# Shaping a nanobody against a Streptomyces protein phosphatase

The target was a magnesium- or manganese-dependent protein phosphatase from Streptomyces, possibly just one domain of the full protein. The site was made mostly of loops, mixing exposed backbone and charged side chains with hydrophobic patches. All structures and effects on binding described here came from computation, and none from experiment.

Target sequence: MGGDLFAAARTTASTRLIIGDVRGKGLPAYSHAALILGAFRAAAHRQATLPRLARHLDGAIRWDTSQWHTTTNNTNPNTSTGTGVDTETDTGTGTDAGAGVGAGAEETFATVSLLDIPDHRHELSTISCGHPPPLLLRNGHAHPLTPHHTALPIGLGTLAGPPNYPIETFPFHPGDLLLLYTDGVTEARNPHGTFYPLTERAPAWTHHTPHHLLQQLRQDLLTHTNGRLTDDAAAVAIRRLPPHPHTPDHPHAGDGAT

Starting nanobody: QVQLQESGGGLVQAGGSLRLSCAASGRTSDIVLVGWFRKAPGKEREFVAAILLINGITYYADSVKGRFAFSRDNAKNTVYLQMNSLKPEDTAVYYCVAVSLELDPLGRNRLIEYWGQGTQVTVSS

In silico complex, binder last:
């Protein structure tokens, strides 16, 4: 069980997606995956540009790890409602107002890709935060959607000064198939230590349905790893469909309904 | 515990090149990122470059993009920073940093920074 994460959210006229992997072991890794997904769901529909969403996610995971004295100071306001309680466990311990001693906070980071797929433009936009590029499958070819620039993983965004999240935009036409995956796919090794060659294999699947592509990928990974595939490999397949017959892309001012 | 040893600094004329090395020893299997920072007199420490070891993705400060390049020796726990087209403004002490993702005694994940001693780079005009 890895810290794999995936979610989709609607805006008025697009679908936003996150796929990623939290680096760490055990229960804390999946709770940070849940934190990132919660922040994504809370923010993706109401704001904004993808860069603002990326900054929000980075801040959410860093807030949990670097501001634990603030969180600790706030964890008990209702419990210690000041009813003369000596259960105020802050007998000068644990929750002092000064520097946080938050030894309980987890410190992780996540590789993510954020995507925005407009309903009625034949494109997608993405921000890569240290995550493998999506594959575009079209007419017998697999094209990695490699950004010119990638951002640092979520949770490490300020390492290089103020964070920068550059957007890349790519064509995404009706009939195109997009494969999102976690590094557990490309890091899968055969018995000789050779990584799984996703880009060499994927062209054979350009005409598959998303479901059949994922079934074939799973079988191919099992063969490659001689049955040793772990649960931390994840993939999502997306096909762009043609627009609705009367093309109700986000109603413009002046459309019939308005 | 991780220990880092930088080497390769020195004096060079503007337009010249140097290659910095950062060799890691000790508990190196948990290192997830290696980077370089620099400190010039009268300036705050600033980020120069980093490499994410899990997938080899590199990051560069705008001031060094196109002039500096990472490489690594996968077998030797060593990263290199090739510095070309050096300018007097690149004069600084360069520090290697390794970010390690380790479990503490309570089983919690921690991001721990290990810093080298620094190596002086001086670019004369």
């Amino acid at each position: 069980m890895g810290g794999d994460l995936f979610a989709a959210a609607r805006t008025t006229a697009s679908t936003r997606l996150i796929i990623g992997d939290v680096r760490g072991k055990g229960l804390p890794a999946y709770s940070h995956a849940a934190l990132i997904l919660g922040a994504f769901r809370a923010a993706a529909h109401r704001q904004a540009t993808l860069p603002r969403l990326a900054r929000h996610l980075d801040g959410a995971i860093r807030w949990d790890t670097s501001q634990w004295h603030t969180t600790t100071n706030n964890t008990n306001p209702n419990t210690s409602t000041g009813t003369g309680v000596d259960t105020e466990t802050d007998t000068g311990t644990g929750t002092d107002a000064g520097a946080g001693v938050g030894a309980g906070a987890e410190e992780t980071f996540a590789t993510v890709s954020l995507l925005d797929i407009p309903d009625h433009r034949h494109e997608l936009s993405t921000i890569s935060c240290g995550h493998p590029p999506p594959l575009l499958l079209r007419n017998g070819h697999a094209h990695p959607l490699t950004p010119h620039h990638t951002a640092l993983p979520i949770g490490l965004g300020t390492l290089a000064g103020p964070p920068n999240y550059p957007i890349e935009t790519f064509p995404f036409h009706p009939g195109d198939l997009l494969l999102l995956y976690t590094d557990g796919v490309t890091e899968a090794r055969n018995p000789h230590g050779t990584f799984y060659p996703l880009t060499e294999r994927a062209p054979a699947w350009t005409h598959h349905t998303p479901h059949h592509l994922l079934q074939q990928l799973r079988q191919d990974l099992l063969t490659h790893t001689n049955g040793r595939l772990t649960d931390d490999a994840a993939a999502v397949a997306i096909r762009r469909l043609p627009p609705h017959p009367h093309t109700p892309d986000h109603p413009h001012a002046g459309d019939g309904a308005t | 515990q991780v220990q880092l040893q930088e080497s390769g600094g020195g004096l060079v004329q503007a337009g010249g090149s140097l290659r910095l090395s950062c060799a890691a020893s000790g508990r190196t299997s948990d290192i997830v990122l290696v980077g370089w920072f620099r400190k010039a007199p009268g300036k705050e420490r600033e980020f120069v470059a980093a490499i994410l070891l899990i997938n080899g993705i590199t990051y560069y400060a705008d001031s060094v993009k196109g002039r500096f390049a990472f490489s690594r020796d996968n077998a030797k726990n060593t990263v290199y920073l090739q510095m070309n087209s050096l300018k007097p403004e690149d004069t600084a002490v360069y520090y290697c940093v390794a970010v390690s993702l380790e479990l503490d005694p309570l089983g919690r994940n921690r991001l721990i920074e290990y810093w080298g001693q620094g190596t002086q780079v001086t670019v004369s005009s």

Residues are numbered sequentially along each chain, not by an antibody scheme, and every mutation was in the nanobody.

## The CDR3 and CDR2 footholds

The first mutant combined D104I and R110I in CDR3. D104 had no steady partner, whereas R110 formed a salt bridge with target E107 and a hydrogen bond to the backbone of target A105. The pair was predicted to impair binding severely. I104 still found no lasting contact, and I110 only grazed the arginine's partners. Losing those polar bonds was the likeliest cause, although neither mutation was tested alone.

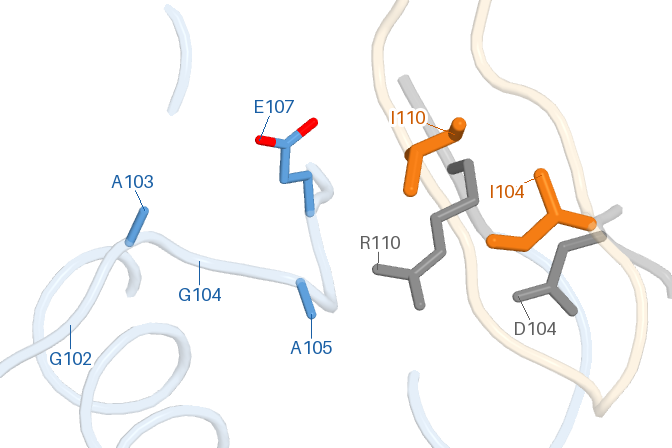
R110I and D104I near target A105 and E107, with old side chains in gray, new ones in orange and target residues in blue. Here and below, any dashes link polar atoms that lie close in one sampled model; only those that persist from model to model count as bonds in the text.

Next came Y59F in CDR2 with E113K in CDR3. Y59 lay against target T150, A151 and L152 and hydrogen-bonded to the A151 backbone, while E113 had no stable contact. This mutant came out ahead in the prediction and became the running best. In a shifted pose, F59 gave up the hydrogen bond but extended its packing to target G130 and P153, and K113 brushed target L159. Nanobody I57 and K65 also reached target H131 and H149, respectively. Shedding the hydroxyl may have let the ring settle more snugly.

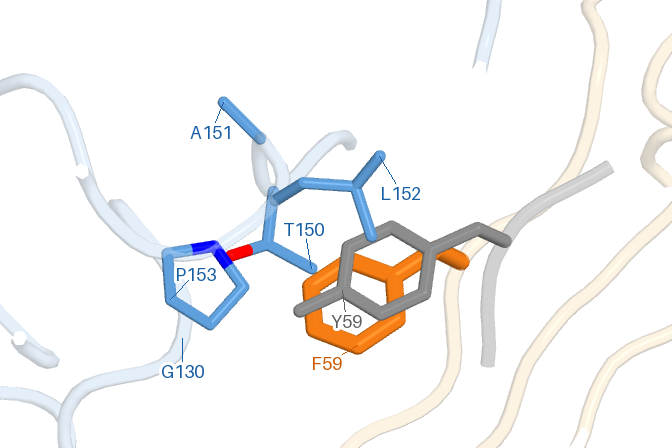
Y59F among target G130, T150, A151, L152 and P153.

On that background, L101S and R110K were tried in CDR3. L101 rested on target R23, and R110 now bonded to the backbone of target A103 and A105. The changes were predicted to diminish binding. The pose moved, S101 traded the R23 contact for a main-chain hydrogen bond to target K25, and K110 held A105 and touched target E107 but let go of A103. Either the lost leucine surface or lysine's more limited hydrogen bonding could have been responsible.

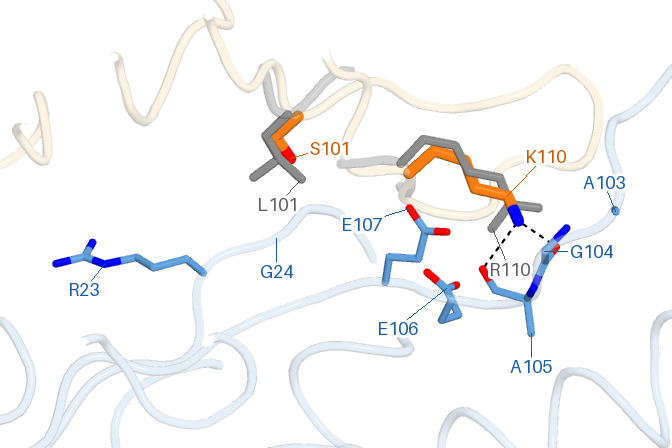
L101S and R110K with target R23, G24 and the stretch from A103 to E107.

I57K changed a CDR2 residue that nestled against target G130, H131 and T150. It came out far behind in the prediction. Lysine retained only G130, while nanobody F59 lost target P153 and nanobody K65 lost target H149. A branched hydrophobic side chain probably fitted here in a way that a flexible, charged one could not.

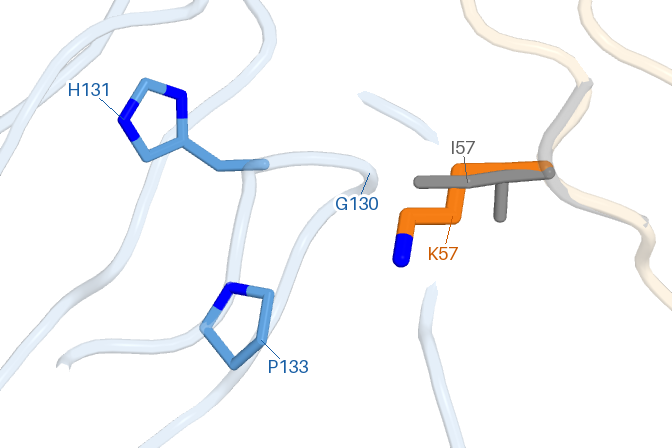
I57K beside target G130, H131 and P133, with the old binder laid onto the new pose.

## Along the target's loops

N109D was paired with R110L. N109 sat between two target loops, hydrogen-bonding to K25 on one and to E106 and E107 on the other, while R110 held the backbone of target A103 and A105. Predicted binding was impaired. D109 kept backbone bonds with K25 and E107 and added target G26, but lost E106. L110 scarcely reached E107, and nanobody L111 lost its hydrogen bond to that residue. Adding an acid and removing a base beside two glutamates plausibly worked against the mutant.

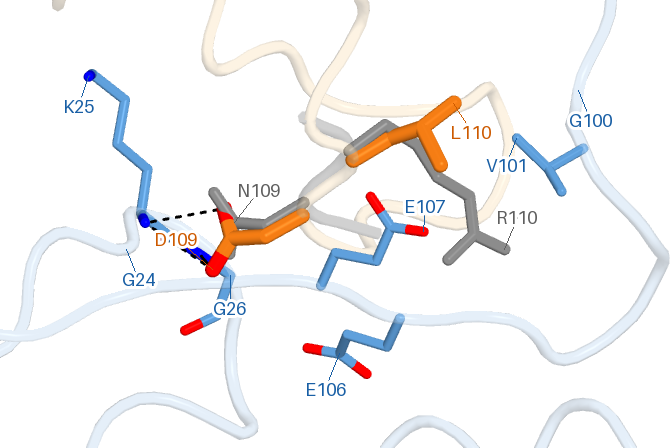
N109D and R110L near target K25, G26, E106 and E107, with the old binder superposed on the new pose.

In CDR2, I57F and F59L exchanged the aliphatic and aromatic positions. I57 touched target G130, H131 and T150, and F59 spanned target G130 and T150 through P153. The swap came out behind in the prediction. F57 missed H131, and L59 reached neither G130 nor P153. Both remained hydrophobic, so shape seemed to matter as well.

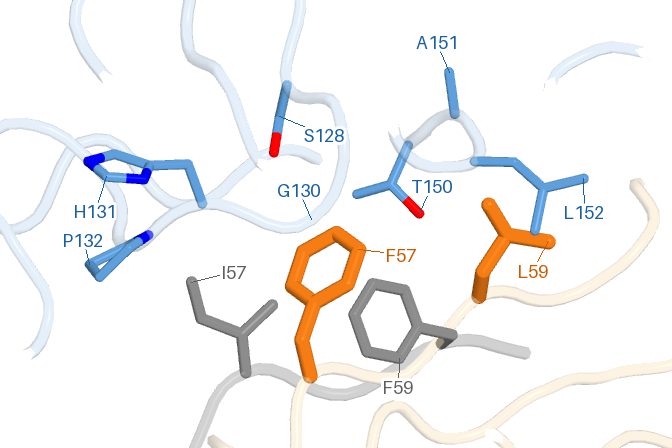
I57F and F59L against target G130, H131, T150, A151 and L152.

N109S altered only the asparagine that bonded to target K25, E106 and E107. The mutant finished about level in the prediction, and asparagine was retained. With a shift in pose, serine lost packing but kept hydrogen bonds to the same residues, and nanobody L101 picked up target G24. Because this network ran largely through backbone atoms, a smaller neutral side chain could apparently sustain it.

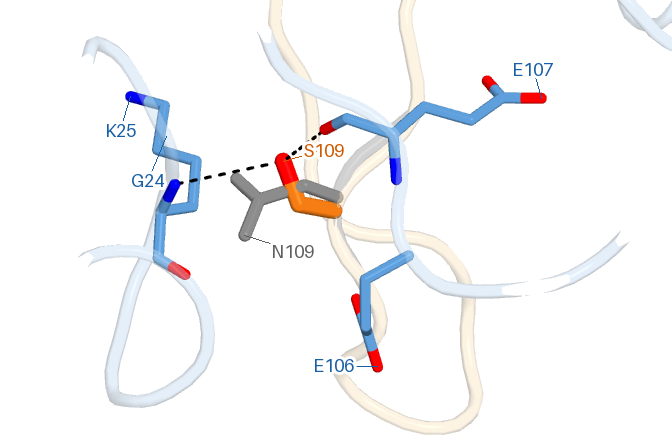
N109S with target G24, K25, E106 and E107, the old binder overlaid on the new pose.

L111F enlarged a CDR3 leucine that lay across target E107, T108 and F109 and made a main-chain hydrogen bond to E107. It was predicted to diminish binding. The ring preserved those contacts and added target L156, although nanobody N109 slipped off T108. The contacts alone did not clearly explain the setback.

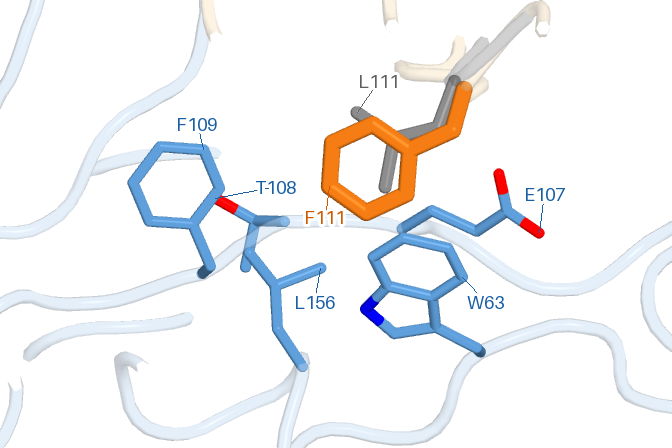
L111F among target W63, E107, T108, F109 and L156, with the old binder placed on the new pose.

K113E restored the original glutamate where lysine only skimmed target L159. Predicted binding was essentially unchanged, so the running best kept K113. Glutamate made the same glancing contact. Since this mutant differed from the start by Y59F alone, the earlier gain could be assigned to that mutation.

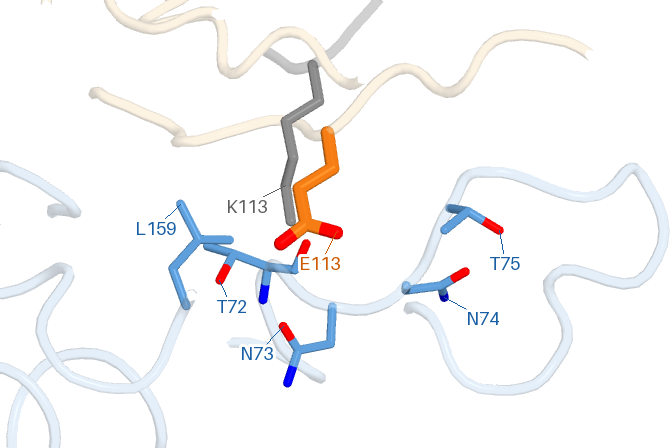
K113E near target L159 and the stretch from T72 to T75.

## Around the target's strands

L52F in CDR2 came with R108K in CDR3. L52 leaned on target F109, while R108 touched target G104 and E106 and bonded to the backbone of target A103. The prediction put this mutant far behind. F52 added target T111, K108 moved its hydrogen bond to G104, and nanobody N109 lost target T108. Crowding by the ring was conceivable, but these modest changes did not account for so large a drop.

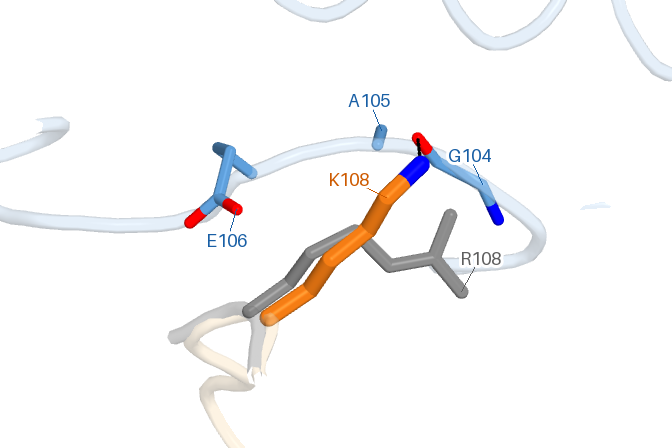
R108K beside target G104, A105 and E106, with the old binder laid onto the new pose.

L33P in CDR1 and L101F in CDR3 replaced leucines that contacted target L159 and R23, respectively. Together they were predicted to impair binding greatly. The mutant could not be placed reliably on the target, leaving no contacts to interpret. Proline might have distorted CDR1, or the larger ring might have fitted poorly.

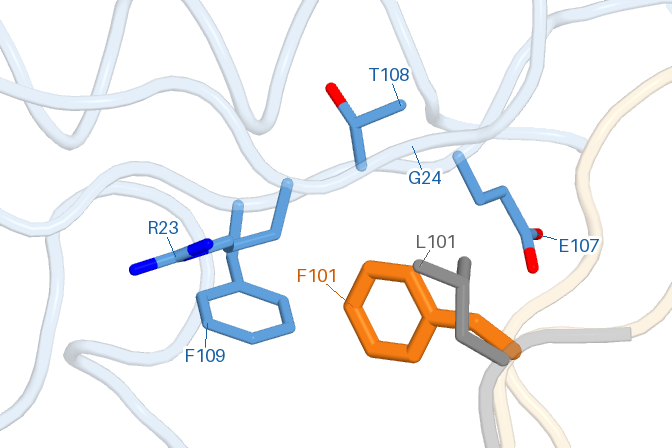
L101F near target R23, G24 and F109, with the mutant laid onto the earlier design's pose.

## The end of CDR3 and the neighbouring surface

K113P put proline in place of the lysine at the fringe of target L159. It was predicted to boost binding and was carried forward as the running best. The pose shifted, and both P113 and nanobody framework residue F37 met target W68. Nanobody R45 formed hydrogen bonds with the backbone of target W68 and H69, while nanobody L101 left target R23. Proline rings stack well on tryptophan, and the constrained backbone may also have helped bring the framework against this target helix.

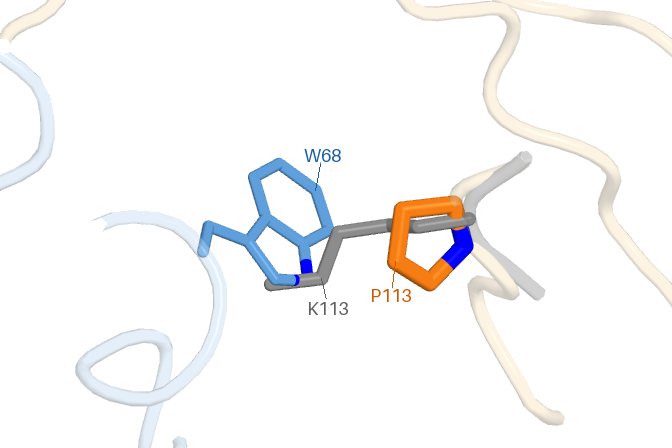
K113P and target W68, with the old binder superposed on the new pose.

L111Q and P113V followed. L111 now touched target W63 as well as E107, T108 and F109, and P113 sat on target W68. Predicted binding fell sharply. In an altered pose, Q111 bonded to the backbone of target E107 and G155 but abandoned the aromatic residues. V113 lay against target L159, and the framework contacts with W68 and H69 disappeared. The new polar bonds apparently could not replace what was lost, though the blame could not be divided between the mutations.

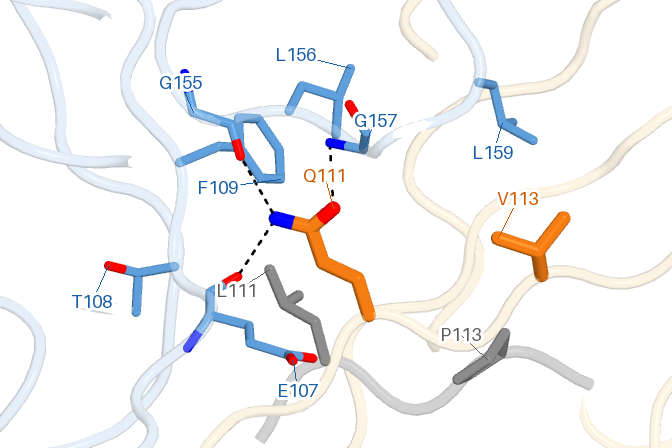
L111Q and P113V with target E107, T108, F109, G155 and L159.

L52H was combined with R108G. In the running best, L52 contacted target F109 and G130, and R108 rested on target G104. This mutant came out far behind in the prediction, with no trustworthy pose. A polar ring on a hydrophobic patch and a floppier CDR3 were both possible causes.

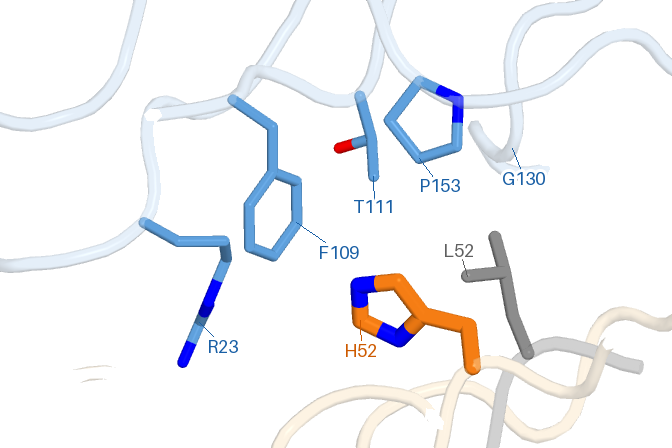
L52H among target R23, F109, T111, G130 and P153.

P113L replaced only the proline lying on target W68, and was predicted to diminish binding. Leucine still touched W68 and added target Q67, but the pose moved and nanobody R45 lost its hydrogen bonds to target W68 and H69. This suggested that proline's geometry contributed something beyond hydrophobic contact.

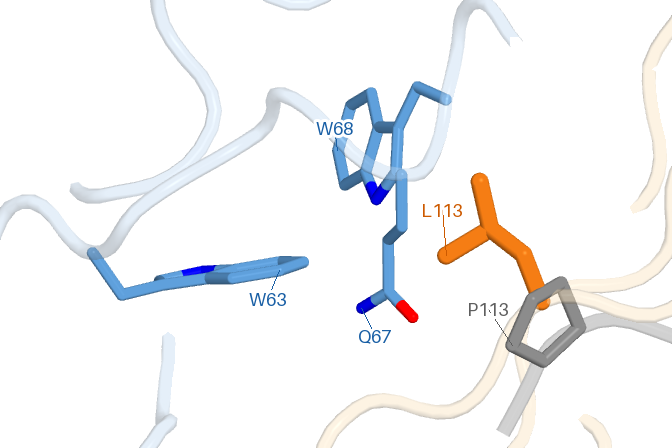
P113L beside target W63, Q67 and W68.

## The whole interface

The best design carried Y59F and K113P. It came out far ahead of the start in the prediction, with a confidently modelled interface.

Final nanobody: QVQLQESGGGLVQAGGSLRLSCAASGRTSDIVLVGWFRKAPGKEREFVAAILLINGITFYADSVKGRFAFSRDNAKNTVYLQMNSLKPEDTAVYYCVAVSLELDPLGRNRLIPYWGQGTQVTVSS

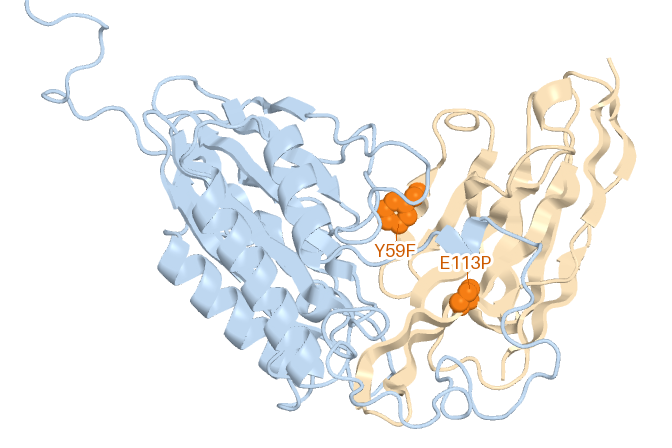
The final complex, with the target in pale blue, the nanobody in pale orange and the Y59F and K113P side chains as orange spheres.

In CDR2, the predictions favored hydrophobic side chains of particular shapes: phenylalanine at 59 along target T150 to P153, and isoleucine at 57 against target G130 and H131. In CDR3, they favored a small neutral polar residue, asparagine or serine, at 109 between the target loops, and leucine at 111 against target W63 and F109. Proline was preferred at 113, where it met target W68 alongside the nanobody's framework residues F37, R45 and W115.

The predictions argued against lysine at 57, phenylalanine at 111 and giving up the proline, even for a residue that touched more of the target. They also supported keeping nanobody R110 by the target's acidic loop, along with nanobody L33, L52, L101 and R108, though less firmly, because those residues were only ever changed in double mutants.